# Fitting a nanobody to a Streptomyces SMI1/KNR4 family protein

A surface that mixes oily and charged groups poses a chemical problem: covering the nonpolar parts is favorable, but stripping water from their polar neighbors has a cost. The site on our target, an SMI1/KNR4 family protein from Streptomyces, is such a surface, with aromatic and aliphatic side chains lying among carboxylates, arginines and exposed loop backbone.

Target sequence: MTLRRSGPSCPVASAAFLSADETTAWFRAWTGNGDLNGDGFRVFGQDGTGGYAAFWLIRRGRALVEQPVVFLGSEGETGVVACNLAGFLWLLADGFGPWEAATSYEPDRVPRANRELTAIAEDFAPHLRASATAVTEQATREFPDFGDTIMELCR

Starting nanobody (VHH): QVQLQESGGGLVQPGGSLRLSCAASGFTDSIYAMGWFRQAPGKEREFVAASNLAFRYTNYADSVKGRFTISTDNAKNTVYLQMNSLNSGDTAVYYCAAMVTLSRDISTPGKYNYWGQGTQVTVSS

Structure prediction before any mutation:
């Protein structure tokens, strides 16, 4: 799935997850740390800035759709952007990309809602609709230390 | 209720092998790391091996490198310690521990929030 930040209207493409080797190479490059592997992540999307969206497999034994979604930006933007896939889909439906979620919502910005993504979110999780702000605030409350800890692993 | 259950300890001859298991249950928080520590009589509890589950790396005490291997079951909250080439210095009670506060330091006992009851490993001829 290719994610686009406030760019041209494009359908959400079917994502091919990065392979295990590709994910490890990416995570090592991003962190600058060759002692790590990428097995804790399933990268499913790339936004227009070249940052990656991924499931973070921290909820052991849980289905992939229940795992939090993280963004690791090409310029170091990092954060947990949604607590699960449902939250991420409603974030996208509200016109926000993972980069916007990771860098903070600006109060005077009014992104245009996306009808195609709203339909996908409604089909997947009709009872879990939430604003992009609510999604990102919940993610930050549940995982407040992700960014600081991952930056401590960088070399 | 949060529990860590060790199993697999016992008596073994020098040069022998044992495999310890630790099953975690009752956790509502994410487990960021699981580790093995050991304590011989009259000694302080010491680090043996640990796995950071959040970012998927392992660390070993120098005294066990190359002889012990930590592994995890991705579908379960279970950690294993394969112990090969055992010697008398490995005789101790082995404790499983779980960390629910994210930290890159997985070798310090004080970073671990939950502890098992321990399983005895005795290496004797």
């Amino acid at each position: 799935m290719t994610l686009r930040r406030s760019g041209p209207s494009c359908p959400v493409a079917s994502a091919a997850f990065l392979s295990a080797d590709e994910t490890t190479a990416w995570f090592r490059a991003w962190t600058g740390n060759g002692d790590l592997n990428g097995d804790g992540f399933r990268v499913f999307g790339q936004d227009g800035t070249g940052g990656y969206a991924a499931f973070w497999l921290i909820r052991r034994g849980r289905a992939l759709v229940e795992q939090p979604v993280v963004f690791l930006g090409s310029e170091g933007e990092t954060g947990v952007v949604a607590c699960n896939l449902a939250g991420f889909l409603w974030l996208l439906a509200d016109g926000f990309g993972p980069w916007e979620a990771a860098t903070s919502y600006e109060p005077d910005r009014v992104p245009r809602a996306n009808r195609e993504l709203t339909a996908i979110a409604e089909d997947f999780a009709p009872h879990l609709r939430a604003s992009a702000t609510a999604v990102t605030e919940q993610a930050t409350r549940e995982f407040p230390d992700f960014g600081d800890t991952i930056m401590e692993l960088c070399r | 209720q949060v529990q860590l259950q060790e199993s697999g300890g016992g008596l073994v001859q020098p040069g022998g092998s044992l495999r310890l298991s630790c099953a975690a249950s009752g956790f509502t928080d994410s487990i960021y790391a699981m580790g093995w520590f050991r304590q011989a009589p009259g000694k302080e509890r010491e680090f043996v091996a640990a796995s950071n589950l959040a970012f998927r790396y392992t660390n070993y005490a120098d005294s066990v490198k190359g002889r012990f291997t930590i592994s995890t079951d991705n579908a379960k909250n279970t950690v294993y310690l394969q112990m090969n080439s055992l010697n008398s210095g490995d005789t101790a009670v082995y404790y499983c521990a779980a960390m629910v506060t994210l930290s890159r330091d997985i070798s310090t006992p004080g970073k671990y929030n939950y502890w098992g009851q321990g399983t005895q490993v005795t290496v004797s001829s």

All structures and effects on binding come from a computer model's assessment of the interface, and none is measured. Numbering is sequential along each chain and follows no antibody scheme.

## Variant 1: p.Arg56Tyr

Binder Arg56, in CDR2, lies against target Asp39 and Gly40. It hydrogen-bonds to the backbone of target Leu57 and, through its own backbone, to Asn37.

Tyrosine leaves predicted binding about the same and is not carried forward. It still meets Asp39 and Gly40 but lacks the hydrogen bonds, which suggests that they contribute little here or that the ring compensates.

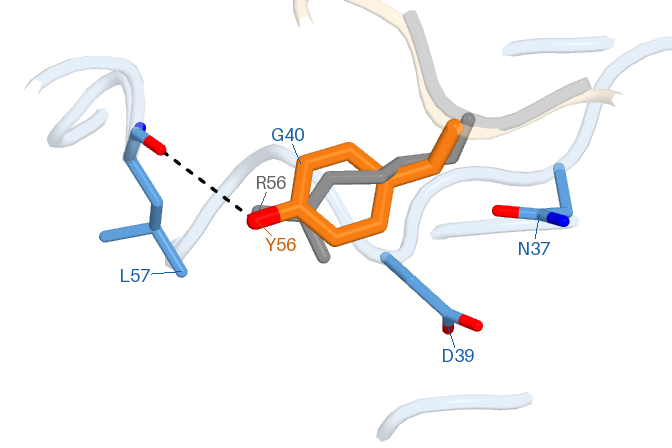
Binder p.Arg56Tyr, with the old side chain in gray, the new one in orange, and target Asn37, Asp39, Gly40 and Leu57 in blue. The close-ups each come from a single predicted structure, whose polar contacts are dashed; the description keeps to bonds found in a majority of the models.

## Variant 2: p.Tyr57Leu

The next CDR2 residue, Tyr57, rests against target Leu36 and Leu153.

With leucine, the nanobody is predicted to bind worse, so tyrosine stays. The model cannot place this variant reliably, leaving no contacts to explain why a leucine fares poorly beside other leucines.

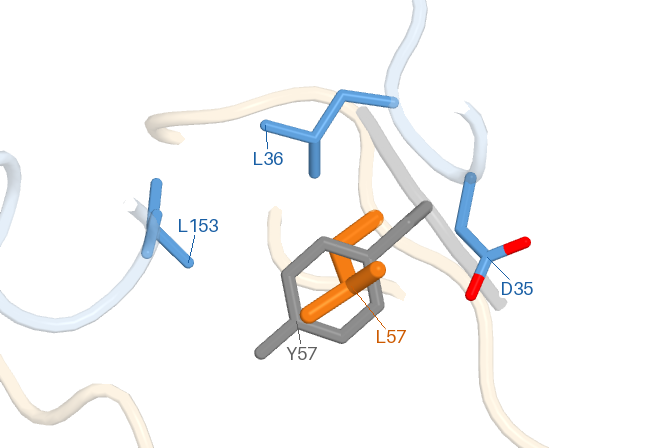
Binder p.Tyr57Leu with target Asp35, Leu36 and Leu153.

## Variant 3: p.Tyr57Asp

Aspartate puts a short, charged group where the binder's tyrosine meets target Leu36 and Leu153.

The modelled interaction gets weaker, and the mutation is dropped. No dependable binding geometry emerges, but a carboxylate is plausibly ill suited to these nonpolar neighbors and to nearby target Asp35.

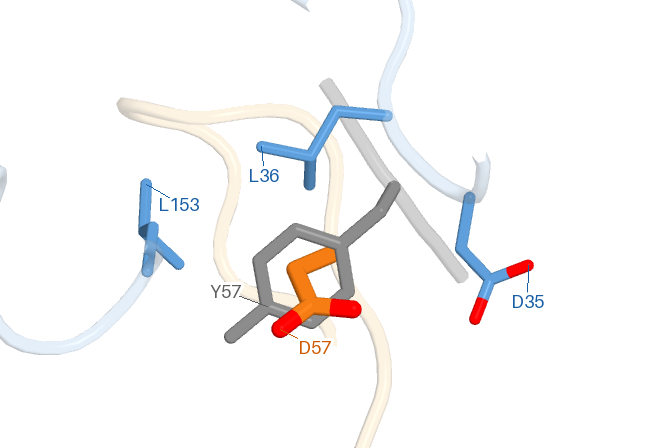
Binder p.Tyr57Asp with target Asp35, Leu36 and Leu153.

## Variant 4: p.Leu53Ile

Binder Leu53, also in CDR2, leans on target Arg60. Isoleucine has the same size but branches closer to the backbone.

This mutation is expected to reduce affinity and is not kept. The arrangement of the complex is uncertain, although a difference between isomers suggests that shape matters here.

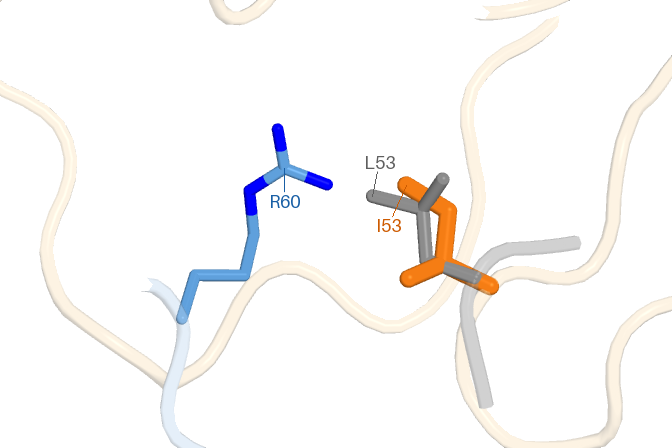
Binder p.Leu53Ile beside target Arg60.

## Variant 5: p.Tyr57Ala

Alanine removes the ring with which binder Tyr57 contacts target Leu36 and Leu153.

Predicted binding is essentially unchanged, and the starting design remains the best design so far. Alanine only grazes those leucines. Elsewhere, binder Phe55 gains contact with target Trp56 and binder Arg104 with target Asp148, while binder Arg56 loses target Asp39. The ring seems dispensable, perhaps because these shifts compensate, so its loss alone probably does not explain the leucine and aspartate results.

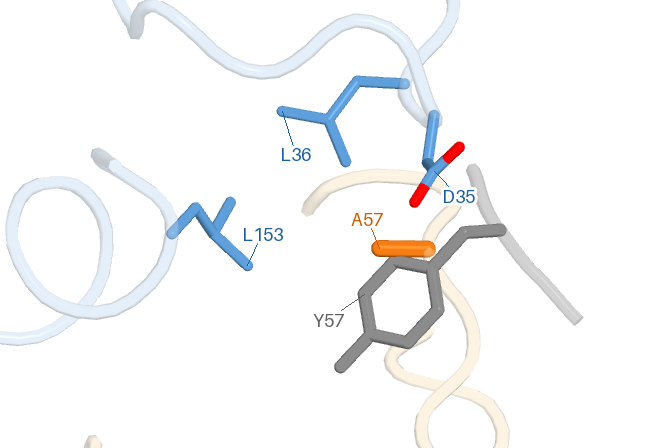
Binder p.Tyr57Ala with target Asp35, Leu36 and Leu153.

## Variant 6: p.Phe55Ile

Phe55 of CDR2 sits in a largely nonpolar patch formed by target Phe41, on a strand, and the helical residues Phe146, Thr149, Ile150 and Leu153.

The isoleucine variant is less likely to bind, by the model, and is set aside. Its position on the target is unresolved. A smaller, branched side chain probably cannot cover the patch as a flat ring does.

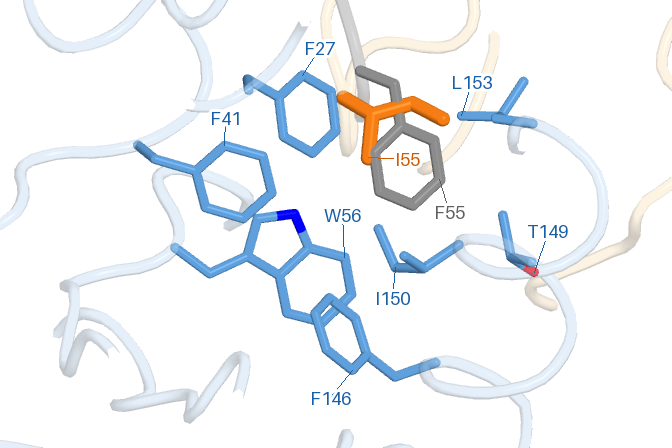
Binder p.Phe55Ile among target Phe41, Trp56, Phe146, Thr149, Ile150 and Leu153.

## Variant 7: p.Leu53Phe

An aromatic ring now replaces the binder leucine that contacts target Arg60.

The modelled interaction gets stronger, making this the best design so far. Phe53 meets the same partner, so any advantage probably lies in the quality of the contact. A ring offers arginine a broad face and possible cation–π attraction, which neither leucine nor isoleucine can supply.

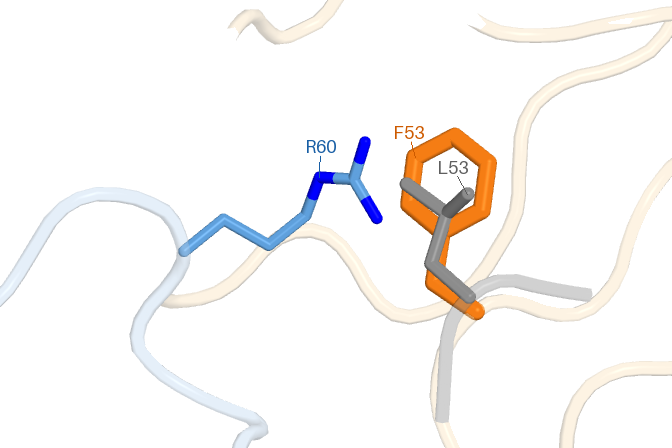
Binder p.Leu53Phe beside target Arg60.

## Variant 8: p.Arg56Thr

In the design carrying Phe53, binder Arg56 rests against target Asp39 and Gly40. Threonine is much shorter and uncharged.

The variant is predicted to bind better, and the mutation is carried forward. Thr56 keeps contact with Asp39 and hydrogen-bonds to target Asn37 through both backbone and side chain. A compact hydroxyl-bearing residue may engage this loop with less loss of freedom than a flexible arginine.

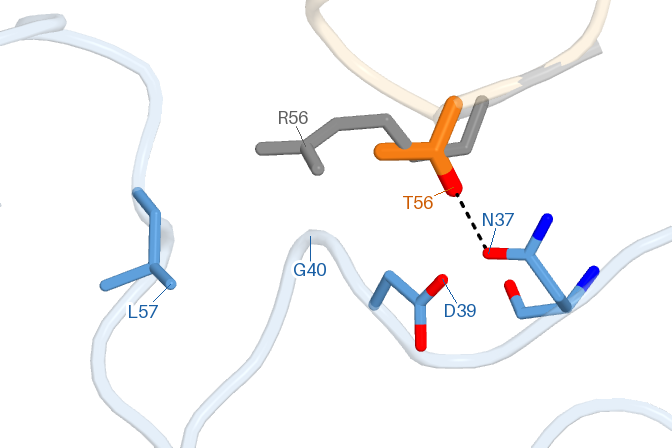
Binder p.Arg56Thr with target Asn37, Asp39, Gly40 and Leu57.

## Variant 9: p.Thr56Lys

Lysine restores length and positive charge where binder Thr56 bonds to target Asn37 and touches Asp39.

The model expects a large drop in affinity, so threonine stays. There is no trustworthy structure to inspect. Lysine presumably gives up the hydroxyl's hydrogen bond without offering the flat surface of arginine or tyrosine. A nearby aspartate is no guarantee that a positive charge will help.

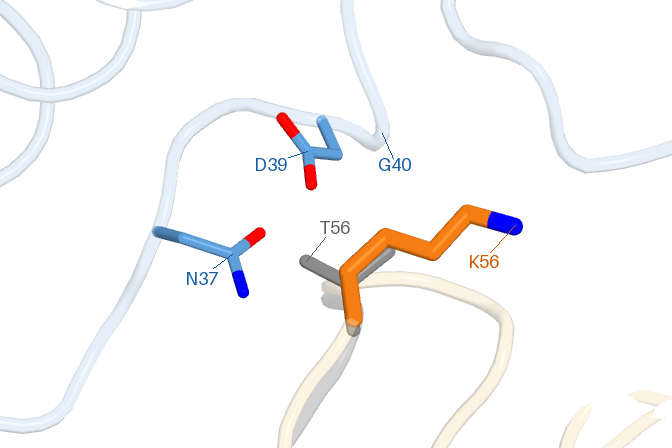
Binder p.Thr56Lys with target Asn37, Asp39 and Gly40.

## Variant 10: p.Ile31Leu

Binder Ile31, in CDR1, makes only glancing contact with target Ile58.

With leucine, the modelled interaction gets much weaker, and the mutation is discarded. Leu31 brushes target Ile58 and Arg60. In the binder framework, Asn74 gains a hydrogen bond to target Arg60, while the Asp73 backbone loses its bond to that residue. The loop may settle differently, but these modest changes do not account for so large an effect.

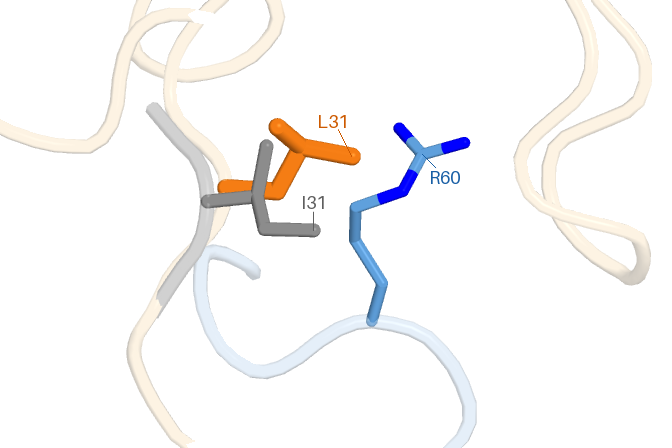
Binder p.Ile31Leu near target Arg60.

## Variant 11: p.Thr56Ser

Binder Thr56 bonds to target Asn37 and lies against Asp39. Serine retains the hydroxyl but lacks the methyl group.

This variant is predicted to bind worse and is not adopted. The backbone bond to Asn37 survives, but the side chain now bonds to the backbone of target Gly40, and the Asp39 contact disappears. Threonine's methyl probably adds packing and helps orient the hydroxyl.

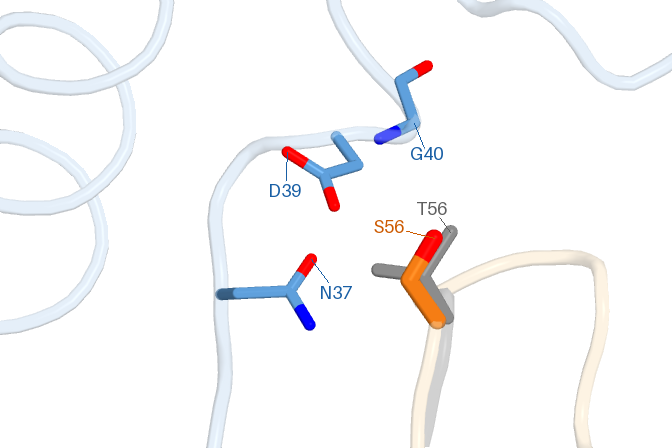
Binder p.Thr56Ser with target Asn37, Asp39 and Gly40.

## Variant 12: p.Ser30Leu

Ser30 of CDR1 scarcely reaches the target loop residues Ile58, Arg59 and Phe143.

Leucine is expected to enhance affinity, and it joins Phe53 and Thr56 in the best design so far. It settles against those same target residues. The likely gain is burial of nonpolar surface, possibly including the hydrocarbon stem of Arg59, that serine is too small to cover.

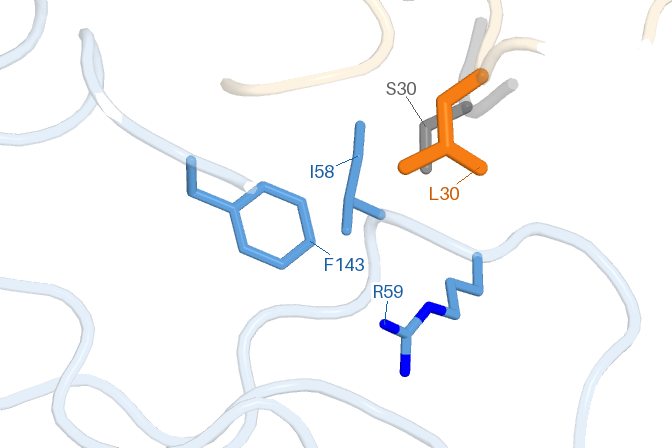
Binder p.Ser30Leu with target Ile58, Arg59 and Phe143.

## Variant 13: p.Phe55Met

Flexible methionine replaces the binder ring lodged among target Phe41, Phe146, Thr149, Ile150 and Leu153.

By the model, the nanobody becomes far less likely to bind, so Phe55 is retained. The new contacts cannot be assigned with confidence. Taken with the isoleucine result, this suggests that hydrophobicity is not enough and that the patch favors a rigid aromatic shape.

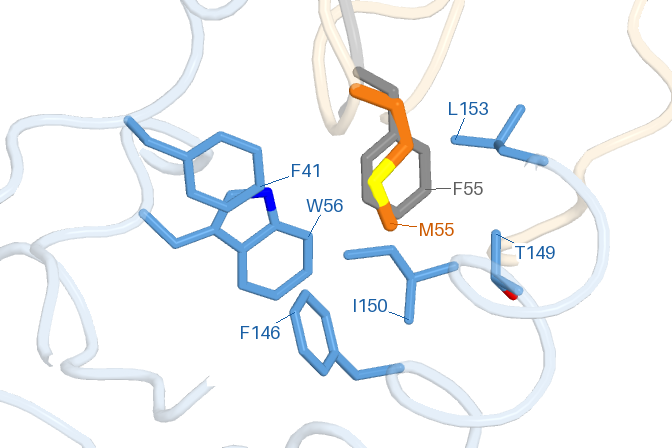
Binder p.Phe55Met among target Phe41, Trp56, Phe146, Thr149, Ile150 and Leu153.

## Variant 14: p.Arg104Ile

Binder Arg104, in CDR3, lies against Glu152 and Leu153 on the target helix.

Isoleucine makes the modelled interaction stronger and is carried forward. It keeps those contacts and adds target Thr149. Binder Leu102 also gains target Phe146, while binder Tyr57 loses target Leu153. Arginine shows no salt bridge to Glu152, so trading its charge for a closer nonpolar fit plausibly costs little.

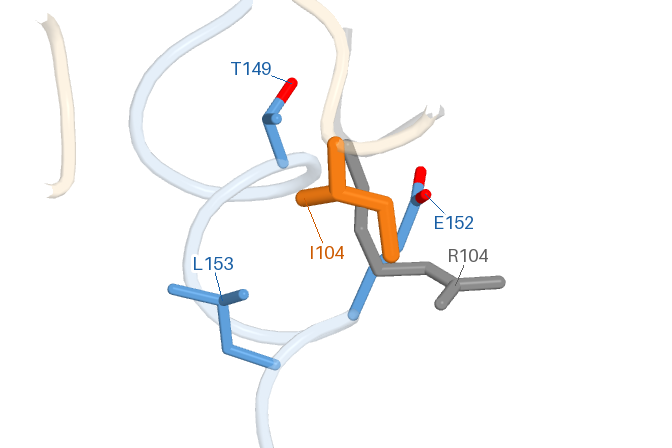
Binder p.Arg104Ile with target Thr149, Glu152 and Leu153.

## Variant 15: p.Thr56Tyr

In the best design so far, binder Thr56 hydrogen-bonds to target Asn37 and contacts Asp39 and Gly40.

Expected affinity holds about level with tyrosine, so threonine remains. Tyr56 loses the side-chain bond to Asn37 but keeps the other contacts, and it both touches target Leu57 and bonds to its backbone. These gains may offset the loss. Tyrosine matches arginine in variant 1 and threonine here, which suggests that its value depends on the surrounding design.

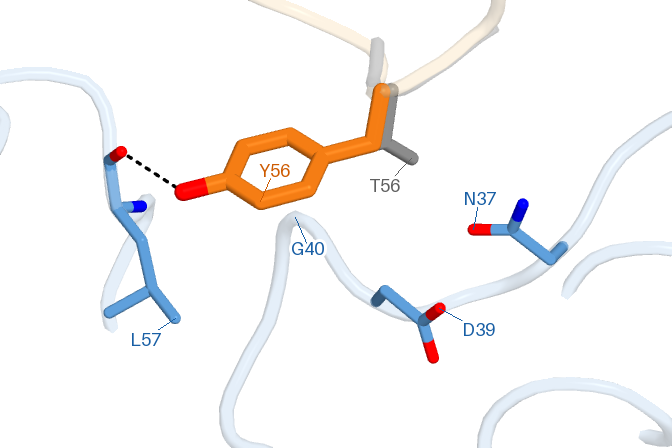
Binder p.Thr56Tyr with target Asn37, Asp39, Gly40 and Leu57.

## Variant 16: p.Ser103Asp

Ser103 of CDR3 only skims target Thr149.

Aspartate makes no appreciable difference to predicted binding and is not retained. Its negative charge sits close to that of target Glu152. Repulsion might be anticipated, but water may screen the charges at this loosely engaged position.

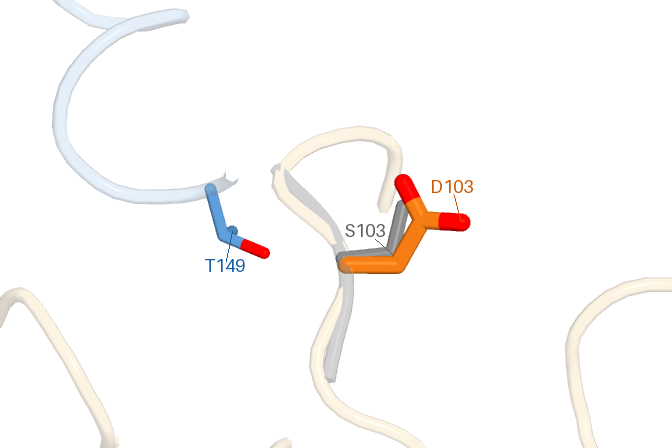
Binder p.Ser103Asp near target Thr149.

## The final design: p.Ser30Leu, p.Leu53Phe, p.Arg56Thr and p.Arg104Ile

The best design overall is variant 14. It is predicted to bind far better than the starting nanobody, and its interface is modelled with confidence.

Final sequence: QVQLQESGGGLVQPGGSLRLSCAASGFTDLIYAMGWFRQAPGKEREFVAASNFAFTYTNYADSVKGRFTISTDNAKNTVYLQMNSLNSGDTAVYYCAAMVTLSIDISTPGKYNYWGQGTQVTVSS

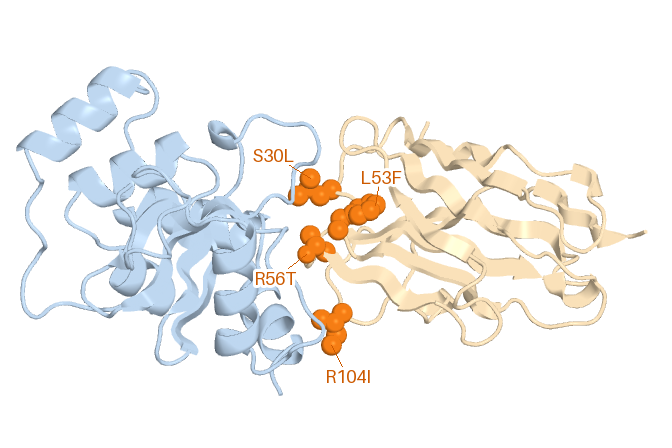
The final complex, with the target in pale blue, the binder in pale orange and the side chains that differ from the start as orange spheres.

## What this target wants from a binder

The predictions favor an aromatic anchor at binder position 55, where phenylalanine sits between target Phe41 and the helix running through Phe146 and Leu153. They also favor a ring at position 53 against target Arg60, and aliphatic side chains on the flanks: Leu30 against target Ile58, Arg59 and Phe143, and Ile104 along the helix. At binder position 56, they favor a residue that both packs and hydrogen-bonds, with threonine and tyrosine about equal in the final background.

Other contacts support the modelled interface but are untested by mutation. Binder Tyr32 and Ala54 meet target Trp56, binder Leu102 lies on the helix, and framework Asn77 hydrogen-bonds to target Arg60.

In the binder, the predictions argue against isoleucine or methionine at 55, isoleucine at 53, lysine or serine at 56, leucine at 31, and leucine or aspartate at 57, although alanine is tolerated there. Several of these look conservative on paper, so at this site the model appears to favor a close match of shape over general chemical resemblance.